Target, an ABC transporter C-terminal domain-containing protein from Streptomyces (possibly just one domain of it): EERPAAAVSAKDGRAAKKELQKIERRLDKIAGRETTLHQQIADNATDFEKVAKLDAELRELGGERDELEMRWLELAEDA

Starting antibody Fv: VH: EVQLVESGGSVVQPGRALRLSCAASGITFSSDSMYWVRQAPGKGLEWLGYISSAGTYIYYADSVKGRFTISRDNSKNTLYLQMNSLRIEDTAVYYCAKAGEYGIRARFAMDVWGQGTTVTVSS VL: QSVLTQPRSVSGSPGQSVTISCTGTSSDVGRYNLVSWYQQHPGKAPKFMIYDVSKRASGVPDRFSGSKSGNTASLIISGLQAEDEADYYCSSAASPSRQVFGGGTQLTVL

In silico complex, binder last:
């Protein structure tokens, strides 16, 4: 979708700001979950099957974090 | 305490390669985006590149694109900078830096820096 | 490579205030509210001072403050102390994939 810069409205700016806030809340939840997962890995270090599952979840969260951060920066125009 | 320690800097001739390492401690490294920055003698800071927490996104400054490669090994809490085809103008102190922790806006700032490792490229 | 414009040097006396400017373009400083400031004493690594234009890093005294207007960000240091003598660098997001530093400002406390 292509729009002239002058046609970008205050409505588009408000929608972007709301999406940025939604991304920020999700990133906060991811950080909290990552903290919990690292504690669980430390508590279960000799249970290799459990550690493997926890580590897989950490990798999935890291990928989601990467995607959200990039989307956040793409949307962050004077917001 | 969060600490970042760079290593691998040395004196080399033009055209050679070096790999720098940045060892992280006191953090959950896999949750942090990382940066490389350099500073030539008597000059200012130059942003070199970025790598996201999972390594999915890697970006480079135009001055080093194609010659430098950023990578990370989250199992070893280590960030790397592979420098190929080194030039005299690559002479600098090389720093690694960590993204800020509190909120997404801090993630685009560099809150912890290493002490730097010196690369000298001369004939 | 783009460099944000900072004065080469500024000076002030103990107890006074100084302002260090950081001028970019509508594509970086003017586009994003992602400006940071760093202090660097000789022979040392940079120290994180300000992010998000005006937010102080943990442990940074409130005599350091930041602001932005249009394409220019400012670091304001009030109540100057001898230890503030250092180089100061700004940075800004320049695109989704790039950040850029200013050229640096040498602050002398007379």
């Amino acid at each position: 979708e292509e729009r002239p810069a002058a046609a970008v409205s205050a409505k588009d700016g408000r929608a972007a700001k709301k999406e940025l806030q939604k991304i920020e809340r999700r990133l906060d939840k991811i950080a909290g979950r990552e903290t919990t997962l690292h504690q669980q890995i430390a508590d279960n270090a000799t249970d290799f099957e459990k550690v493997a599952k926890l580590d897989a979840e950490l990798r999935e969260l890291g990928g989601e974090r990467d995607e959200l951060e990039m989307r956040w920066l793409e949307l962050a125009e004077d917001a | 305490e969060v600490q970042l320690v760079e290593s691998g800097g040395s004196v080399v001739q033009p055209g050679r390669a070096l790999r720098l390492s940045c060892a992280a401690s006191g953090i959950t490294f896999s949750s942090d985006s990382m940066y490389w920055v350099r500073q030539a003698p008597g000059k200012g800071l130059e942003w070199l590149g970025y790598i996201s927490s999972a390594g999915t996104y890697i970006y480079y400054a135009d001055s080093v694109k194609g010659r430098f490669t950023i990578s990370r090994d989250n199992s070893k809490n280590t960030l790397y900078l592979q420098m190929n085809s080194l030039r005299i103008e690559d002479t600098a102190v090389y720093y690694c830096a960590k993204a800020g922790e509190y909120g997404i806006r801090a993630r685009f700032a560099m809150d912890v820096w290493g002490q730097g490792t010196t690369v000298t490229v001369s004939s | 490579q783009s460099v944000l414009t900072q004065p080469r040097s500024v000076s002030g006396s103990p107890g006074q205030s100084v302002t260090i400017s950081c001028t970019g373009t509508s594509s970086d400083v003017g586009r994003y509210n992602l400006v940071s400031w760093y202090q660097q004493h000789p022979g040392k690594a940079p120290k994180f001072m300000i992010y998000d234009v005006s937010k102080r890093a943990s442990g940074v005294p409130d005599r350091f403050s930041g602001s932005k207007s249009g394409n220019t960000a400012s670091l304001i240091i009030s109540g100057l102390q001898a230890e503030d003598e250092a180089d100061y660098y700004c940075s800004s997001a320049a695109s989704p994939s790039r950040q850029v530093f200013g050229g640096g400002t040498q602050l002398t406390v007379l």

The site is a helical surface, rich in acidic residues, with a hydrophobic patch at M70, W72 and L73. Antibody residues carry H: or L: for the heavy or light chain and are numbered sequentially along each, while target residues have no prefix. At the start, CDR-H2 gathers around D66, CDR-H3 reaches from E24 to L73, and CDR-H1 touches E34 and H38. The light chain covers the stretch around W72 and E77. All structures here are predictions, and every effect on binding is computed from their interfaces rather than measured.

Trial 1 combines H:S53Q, L:R31N and L:L34I, and scores about level with the starting design, which remains the incumbent. The glutamine keeps a backbone hydrogen bond to D66 but trades the serine's other bond there for a hydrogen bond and packing with R65. The asparagine gives up the salt bridge to E77, and the isoleucine rests on W72 as the leucine does. Gains and losses may cancel.

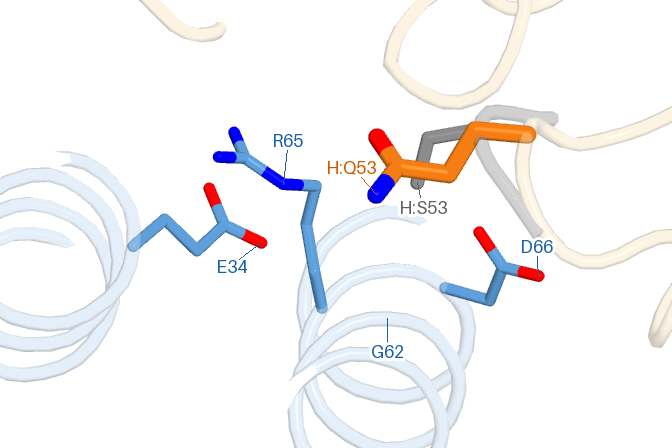
H:S53Q near E34, G62, R65 and D66, with the old side chain gray, the new one orange and target residues blue. Each close-up shows one of several predicted models, with close polar atoms joined by dashes; the description keeps to bonds found in a majority of the models.

Trial 2, with H:S53Y and L:Y32F, gives a poorer predicted binder. It cannot be placed reliably on the target, so its contacts are unknown. One swap puts a bulky ring where a serine bonds to D66, and the other removes the hydroxyl from a ring lying against L73 and A76.

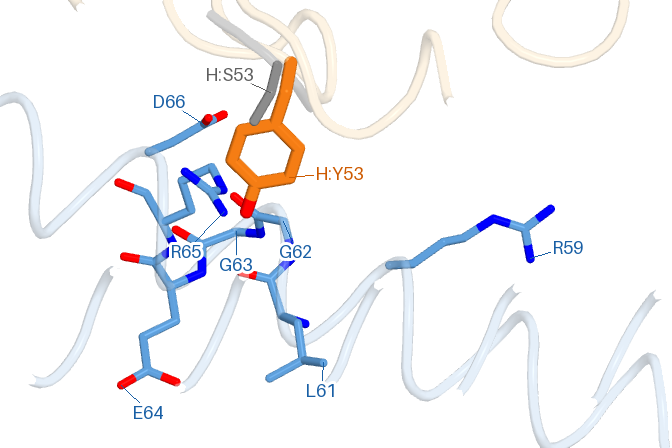
H:S53Y laid onto the incumbent's pose, beside R59, G62, R65 and D66.

Trial 3 makes H:S30I, L:G30D and L:N33D, and scores above the incumbent, so all three carry forward. H:S30 only grazes H38, whereas the isoleucine packs against L58 and R59. A branched hydrocarbon suits both a leucine and the aliphatic stem of an arginine. Neither new aspartate makes a lasting contact, which makes the isoleucine the likeliest contributor, although it is not tested alone.

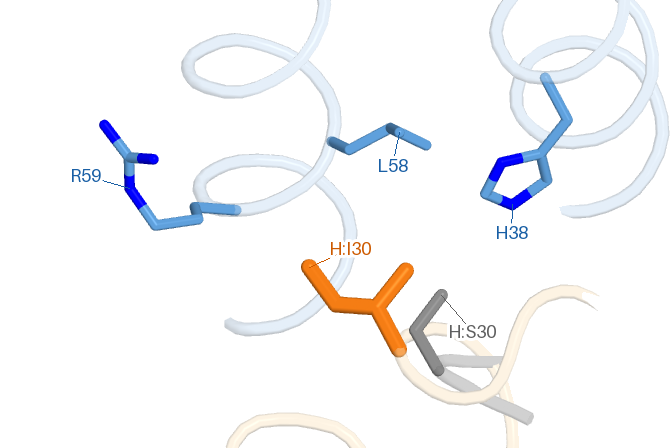
H:S30I with H38, L58 and R59.

In trial 4, H:I30R, H:S31K and H:F108G produce a much poorer predicted binder, with no dependable pose. The swaps replace the isoleucine on L58, add a long cation near R65, and delete the ring that covers M70, W72 and L73. Losing that hydrophobic cover is a plausible cause, but the three effects cannot be separated.

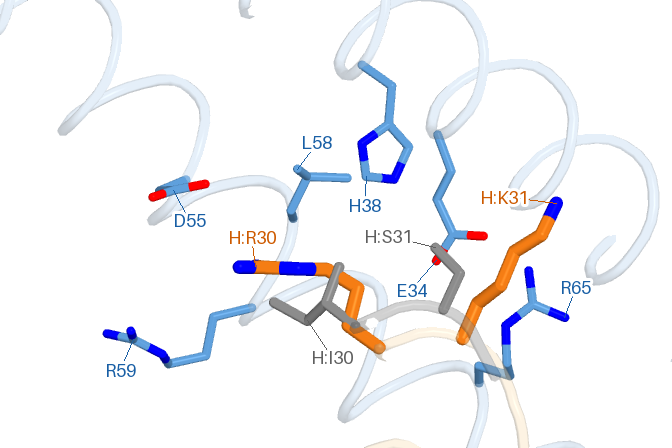
H:I30R and H:S31K among E34, H38, D55, L58, R59 and R65.

Trial 5 introduces H:T28L, H:S33H and H:I104Y. It scores far below the incumbent, and the complex is too uncertain to inspect. Leucine cannot repeat the threonine's hydrogen bond to H38, and histidine adds bulk near E69. Tyrosine may be too large for the space that H:I104 fills among E24, L27, E69 and W72.

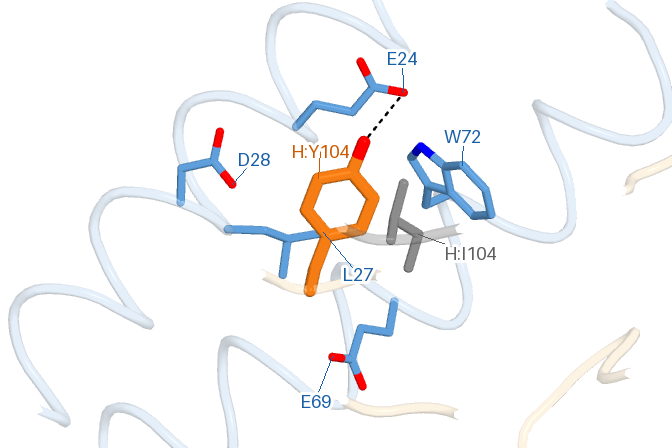
H:I104Y beside E24, L27, D28, E69 and W72.

Trial 6 removes hydroxyls through H:Y50F, H:Y102F and L:Y32F, leaving predicted binding about unchanged and the incumbent in place. Either ring at H:50 packs on M70, and neither at H:102 holds a steady contact. L:F32 loses the hydrogen bond and packing that the tyrosine now makes with E77. Since this swap is tolerated here, H:S53Y becomes the stronger suspect in trial 2.

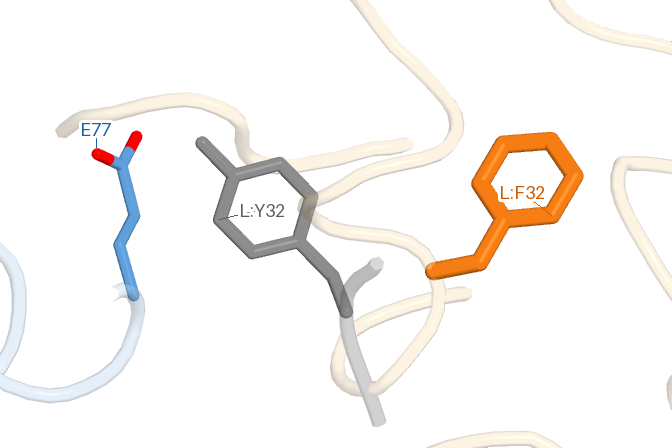
L:Y32F next to E77.

Trial 7 pairs H:Y50K with H:Y102F and scores roughly even with the incumbent, so neither is kept. The lysine gives up the contact with M70 and finds no stable partner, despite E69 nearby. H:102 again stays out of the interface. The ring at H:50 appears dispensable.

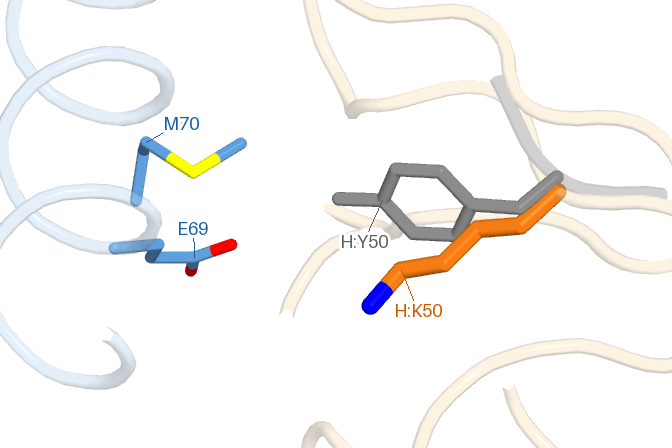
H:Y50K near E69 and M70.

Trial 8 brings H:S53A, H:Y57W and H:R107W, and the result is a far poorer predicted binder whose position on the target is unresolved. In the incumbent, H:S53 hydrogen-bonds to D66, H:Y57 bonds to E67 while packing on M70, and H:R107 forms a salt bridge with E69. Stripping these polar groups together probably leaves the acidic surface short of partners, and the tryptophans may also crowd it.

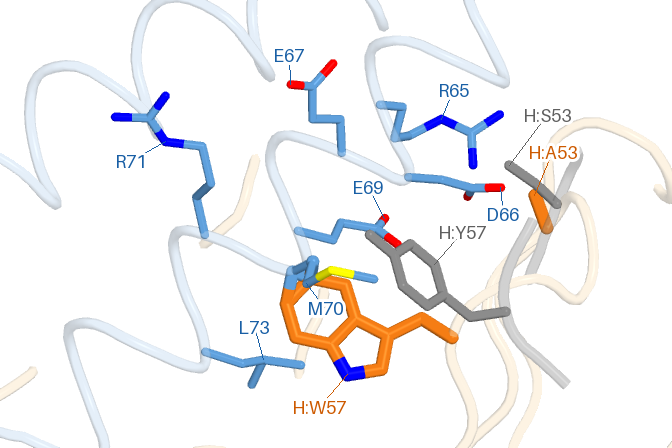
H:Y57W and H:S53A along the helix bearing R65, D66, E67, E69 and M70.

With H:T28H and H:T56R, trial 9 is a better predicted binder and becomes the incumbent. The histidine still packs on H38, though without the threonine's hydrogen bond. The arginine likewise drops a hydrogen bond to D66, but keeps the backbone bond, lies across G63 and forms a salt bridge with E67. A long cation suits this spot, where glycine leaves room beside the carboxylates. That probably explains the gain, although the histidine may share in it.

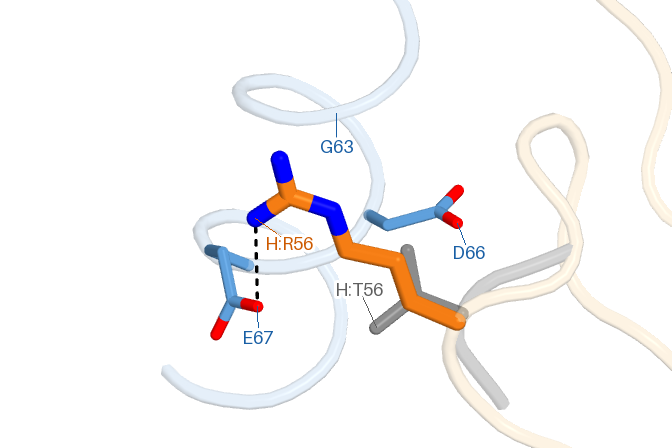
H:T56R with G63, D66 and E67.

Trial 10 applies H:F29L, H:I104V, L:D33N and L:A93L. It scores above the incumbent, and all four are retained, with L:33 returning to its original asparagine. The shorter valine keeps E24, L27 and W72 but releases E69. L:L93 reaches L73, with which the alanine has no steady contact, and L:Y32 settles against L73 and E77. Neither H:29 nor L:33 engages the target. Better hydrophobic cover of L73 may outweigh the hydrogen bonds lost from H:S31 to E34 and from H:S53 to D66, but no swap is isolated.

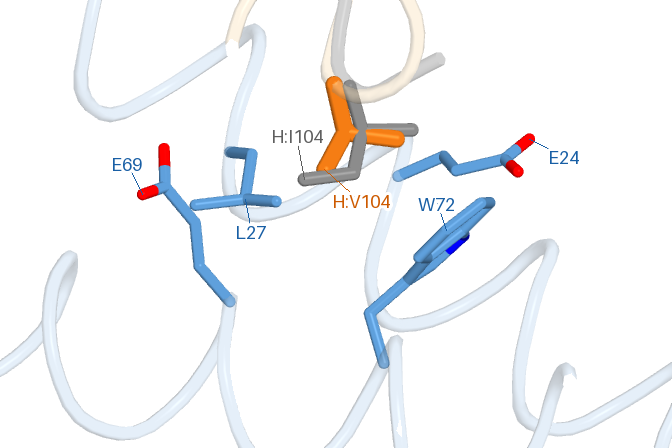
H:I104V among E24, L27, E69 and W72.

Trial 11 tests H:R105M and L:Y32V, which score below the incumbent. Methionine packs on W72 as the arginine does, but has no positive charge to offer the indole ring or the acidic surroundings. The valine falls short of L73 and E77, and H:F108 shifts off W72. Because L:F32 also loses its contact without an evident penalty in trial 6, the missing tyrosine contacts may not be the whole explanation.

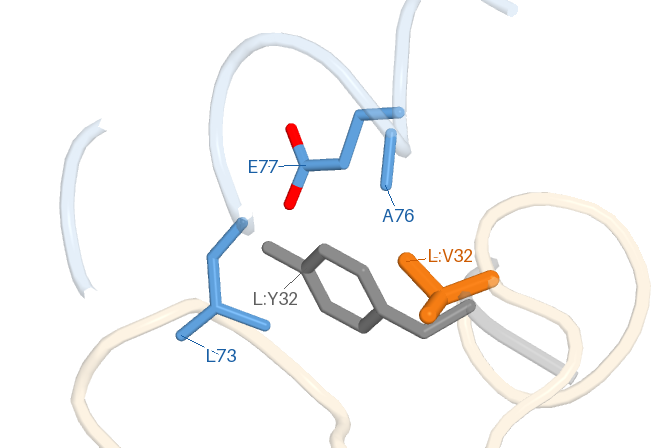
L:Y32V beside L73, A76 and E77.

Trial 12 combines H:R56N, H:V104I, H:R107E and L:L34V, and predicted binding is much poorer. The asparagine bonds to D66 but forfeits the salt bridge with E67. At H:107, glutamate turns an unfavorable approach to R65 into a salt bridge, while turning the bridge with E69 into a like-charge encounter. The isoleucine regains E69, and L:V34 scarcely reaches W72. Earlier incumbents carry H:I104, so suspicion falls mainly on the loss of positive charge against an acidic helix.

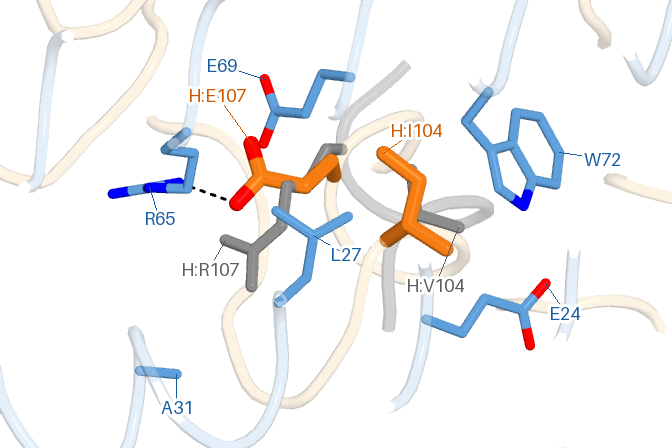
H:V104I and H:R107E with E24, L27, R65, E69 and W72.

In trial 13, H:S52N and L:R31H make a poorer predicted binder. The asparagine preserves the serine's hydrogen bond and packing with D66, though H:A54 leaves G62 and CDR-H1 rearranges around H38. The histidine touches E77 without a salt bridge. That bridge also disappears in trial 1 with no net cost, so crowding at H:52 may matter too.

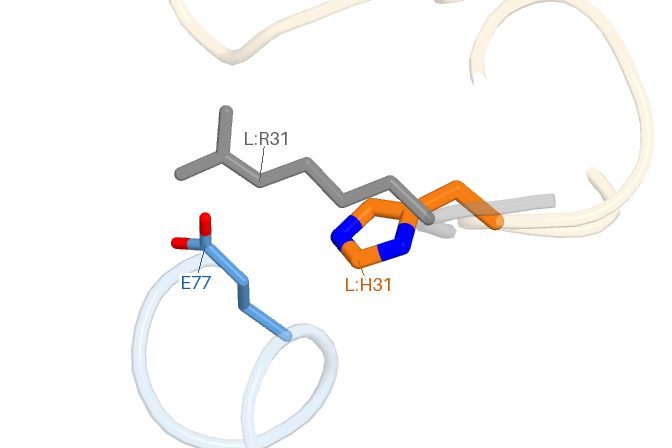
L:R31H next to E77.

Trial 14, carrying H:I30R, H:S33G and L:L34I, scores below the incumbent. The arginine gains a salt bridge with D55 and keeps L58, but no longer packs on R59. Glycine removes a faint contact with E69 and may loosen the loop. L:I34 stays on W72, while L:L93 slips off L73. The new salt bridge does not appear to repay these losses.

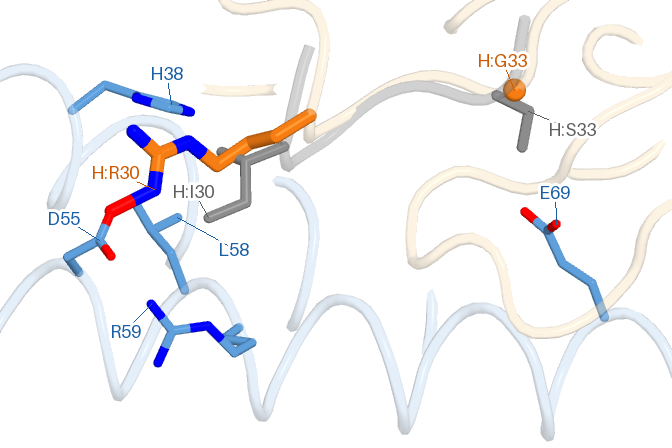
H:I30R and H:S33G with H38, D55, L58, R59 and E69.

Trial 15 makes H:I30M, H:S31Q and H:S52E, and scores far below the incumbent. The methionine holds neither L58 nor R59, and the glutamine touches H38 without the hydrogen bond that the serine now makes there. The glutamate replaces a hydrogen bond to D66 with negative charge close to both D66 and E69. Neighboring CDR-H2 residues lose their packing on G62 and G63 and a backbone bond to D66, consistent with repulsion displacing the loop.

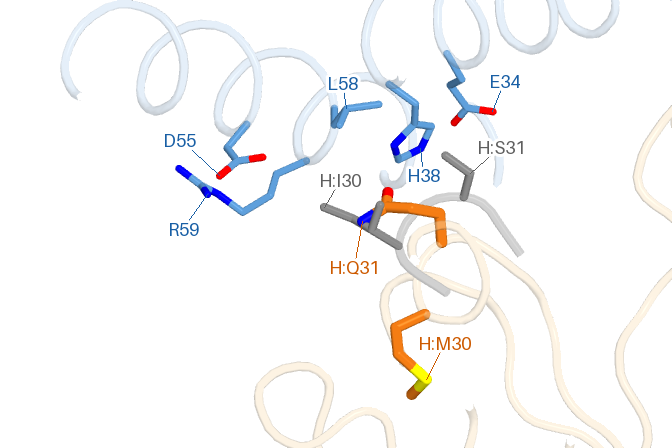
H:S31Q and H:I30M near E34, H38, D55, L58 and R59.

The best design overall comes from trial 10. It is a far better predicted binder than the start, with a confidently modelled interface, and carries H:T28H, H:F29L, H:S30I, H:T56R, H:I104V, L:G30D and L:A93L.

Final sequence: VH: EVQLVESGGSVVQPGRALRLSCAASGIHLISDSMYWVRQAPGKGLEWLGYISSAGRYIYYADSVKGRFTISRDNSKNTLYLQMNSLRIEDTAVYYCAKAGEYGVRARFAMDVWGQGTTVTVSS VL: QSVLTQPRSVSGSPGQSVTISCTGTSSDVDRYNLVSWYQQHPGKAPKFMIYDVSKRASGVPDRFSGSKSGNTASLIISGLQAEDEADYYCSSLASPSRQVFGGGTQLTVL

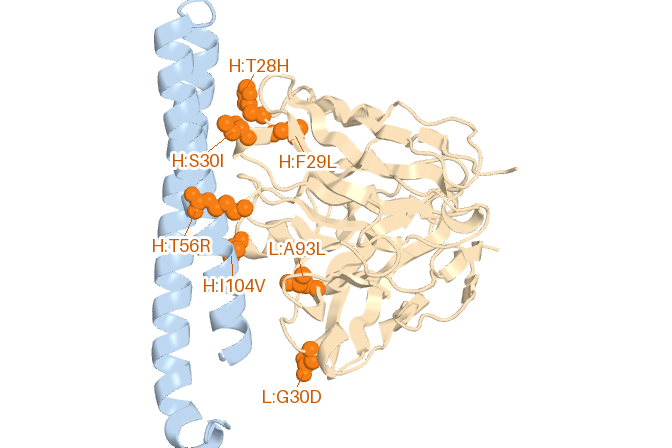
The final complex, with the target pale blue, the antibody pale orange and side chains that differ from the start as orange spheres.

The predictions favor a binder that pairs the target's acids and covers its hydrophobic patches, with the caution that every swap is judged in combination. D66 is the polar anchor, held by H:S52 and backbone hydrogen bonds from H:53 through H:56. Arginines at H:56, H:107 and L:31 meet E67, E69 and E77, and H:Y57 spans E67 and M70. Branched hydrophobic side chains suit H:30 against L58 and R59, H:104 against L27 and W72, and L:93 against L73. H:F108, H:R105, L:L34 and a ring at L:32 complete the cover around W72 and L73, while H:50 and H:102 tolerate the changes tried. The predictions argue against acids at H:52 or H:107, large rings at H:53 or H:104, long flexible replacements for H:I30, and shrinking the side chains over the hydrophobic patch at W72 and L73 as far as glycine at H:108 or valine at L:32 and L:34.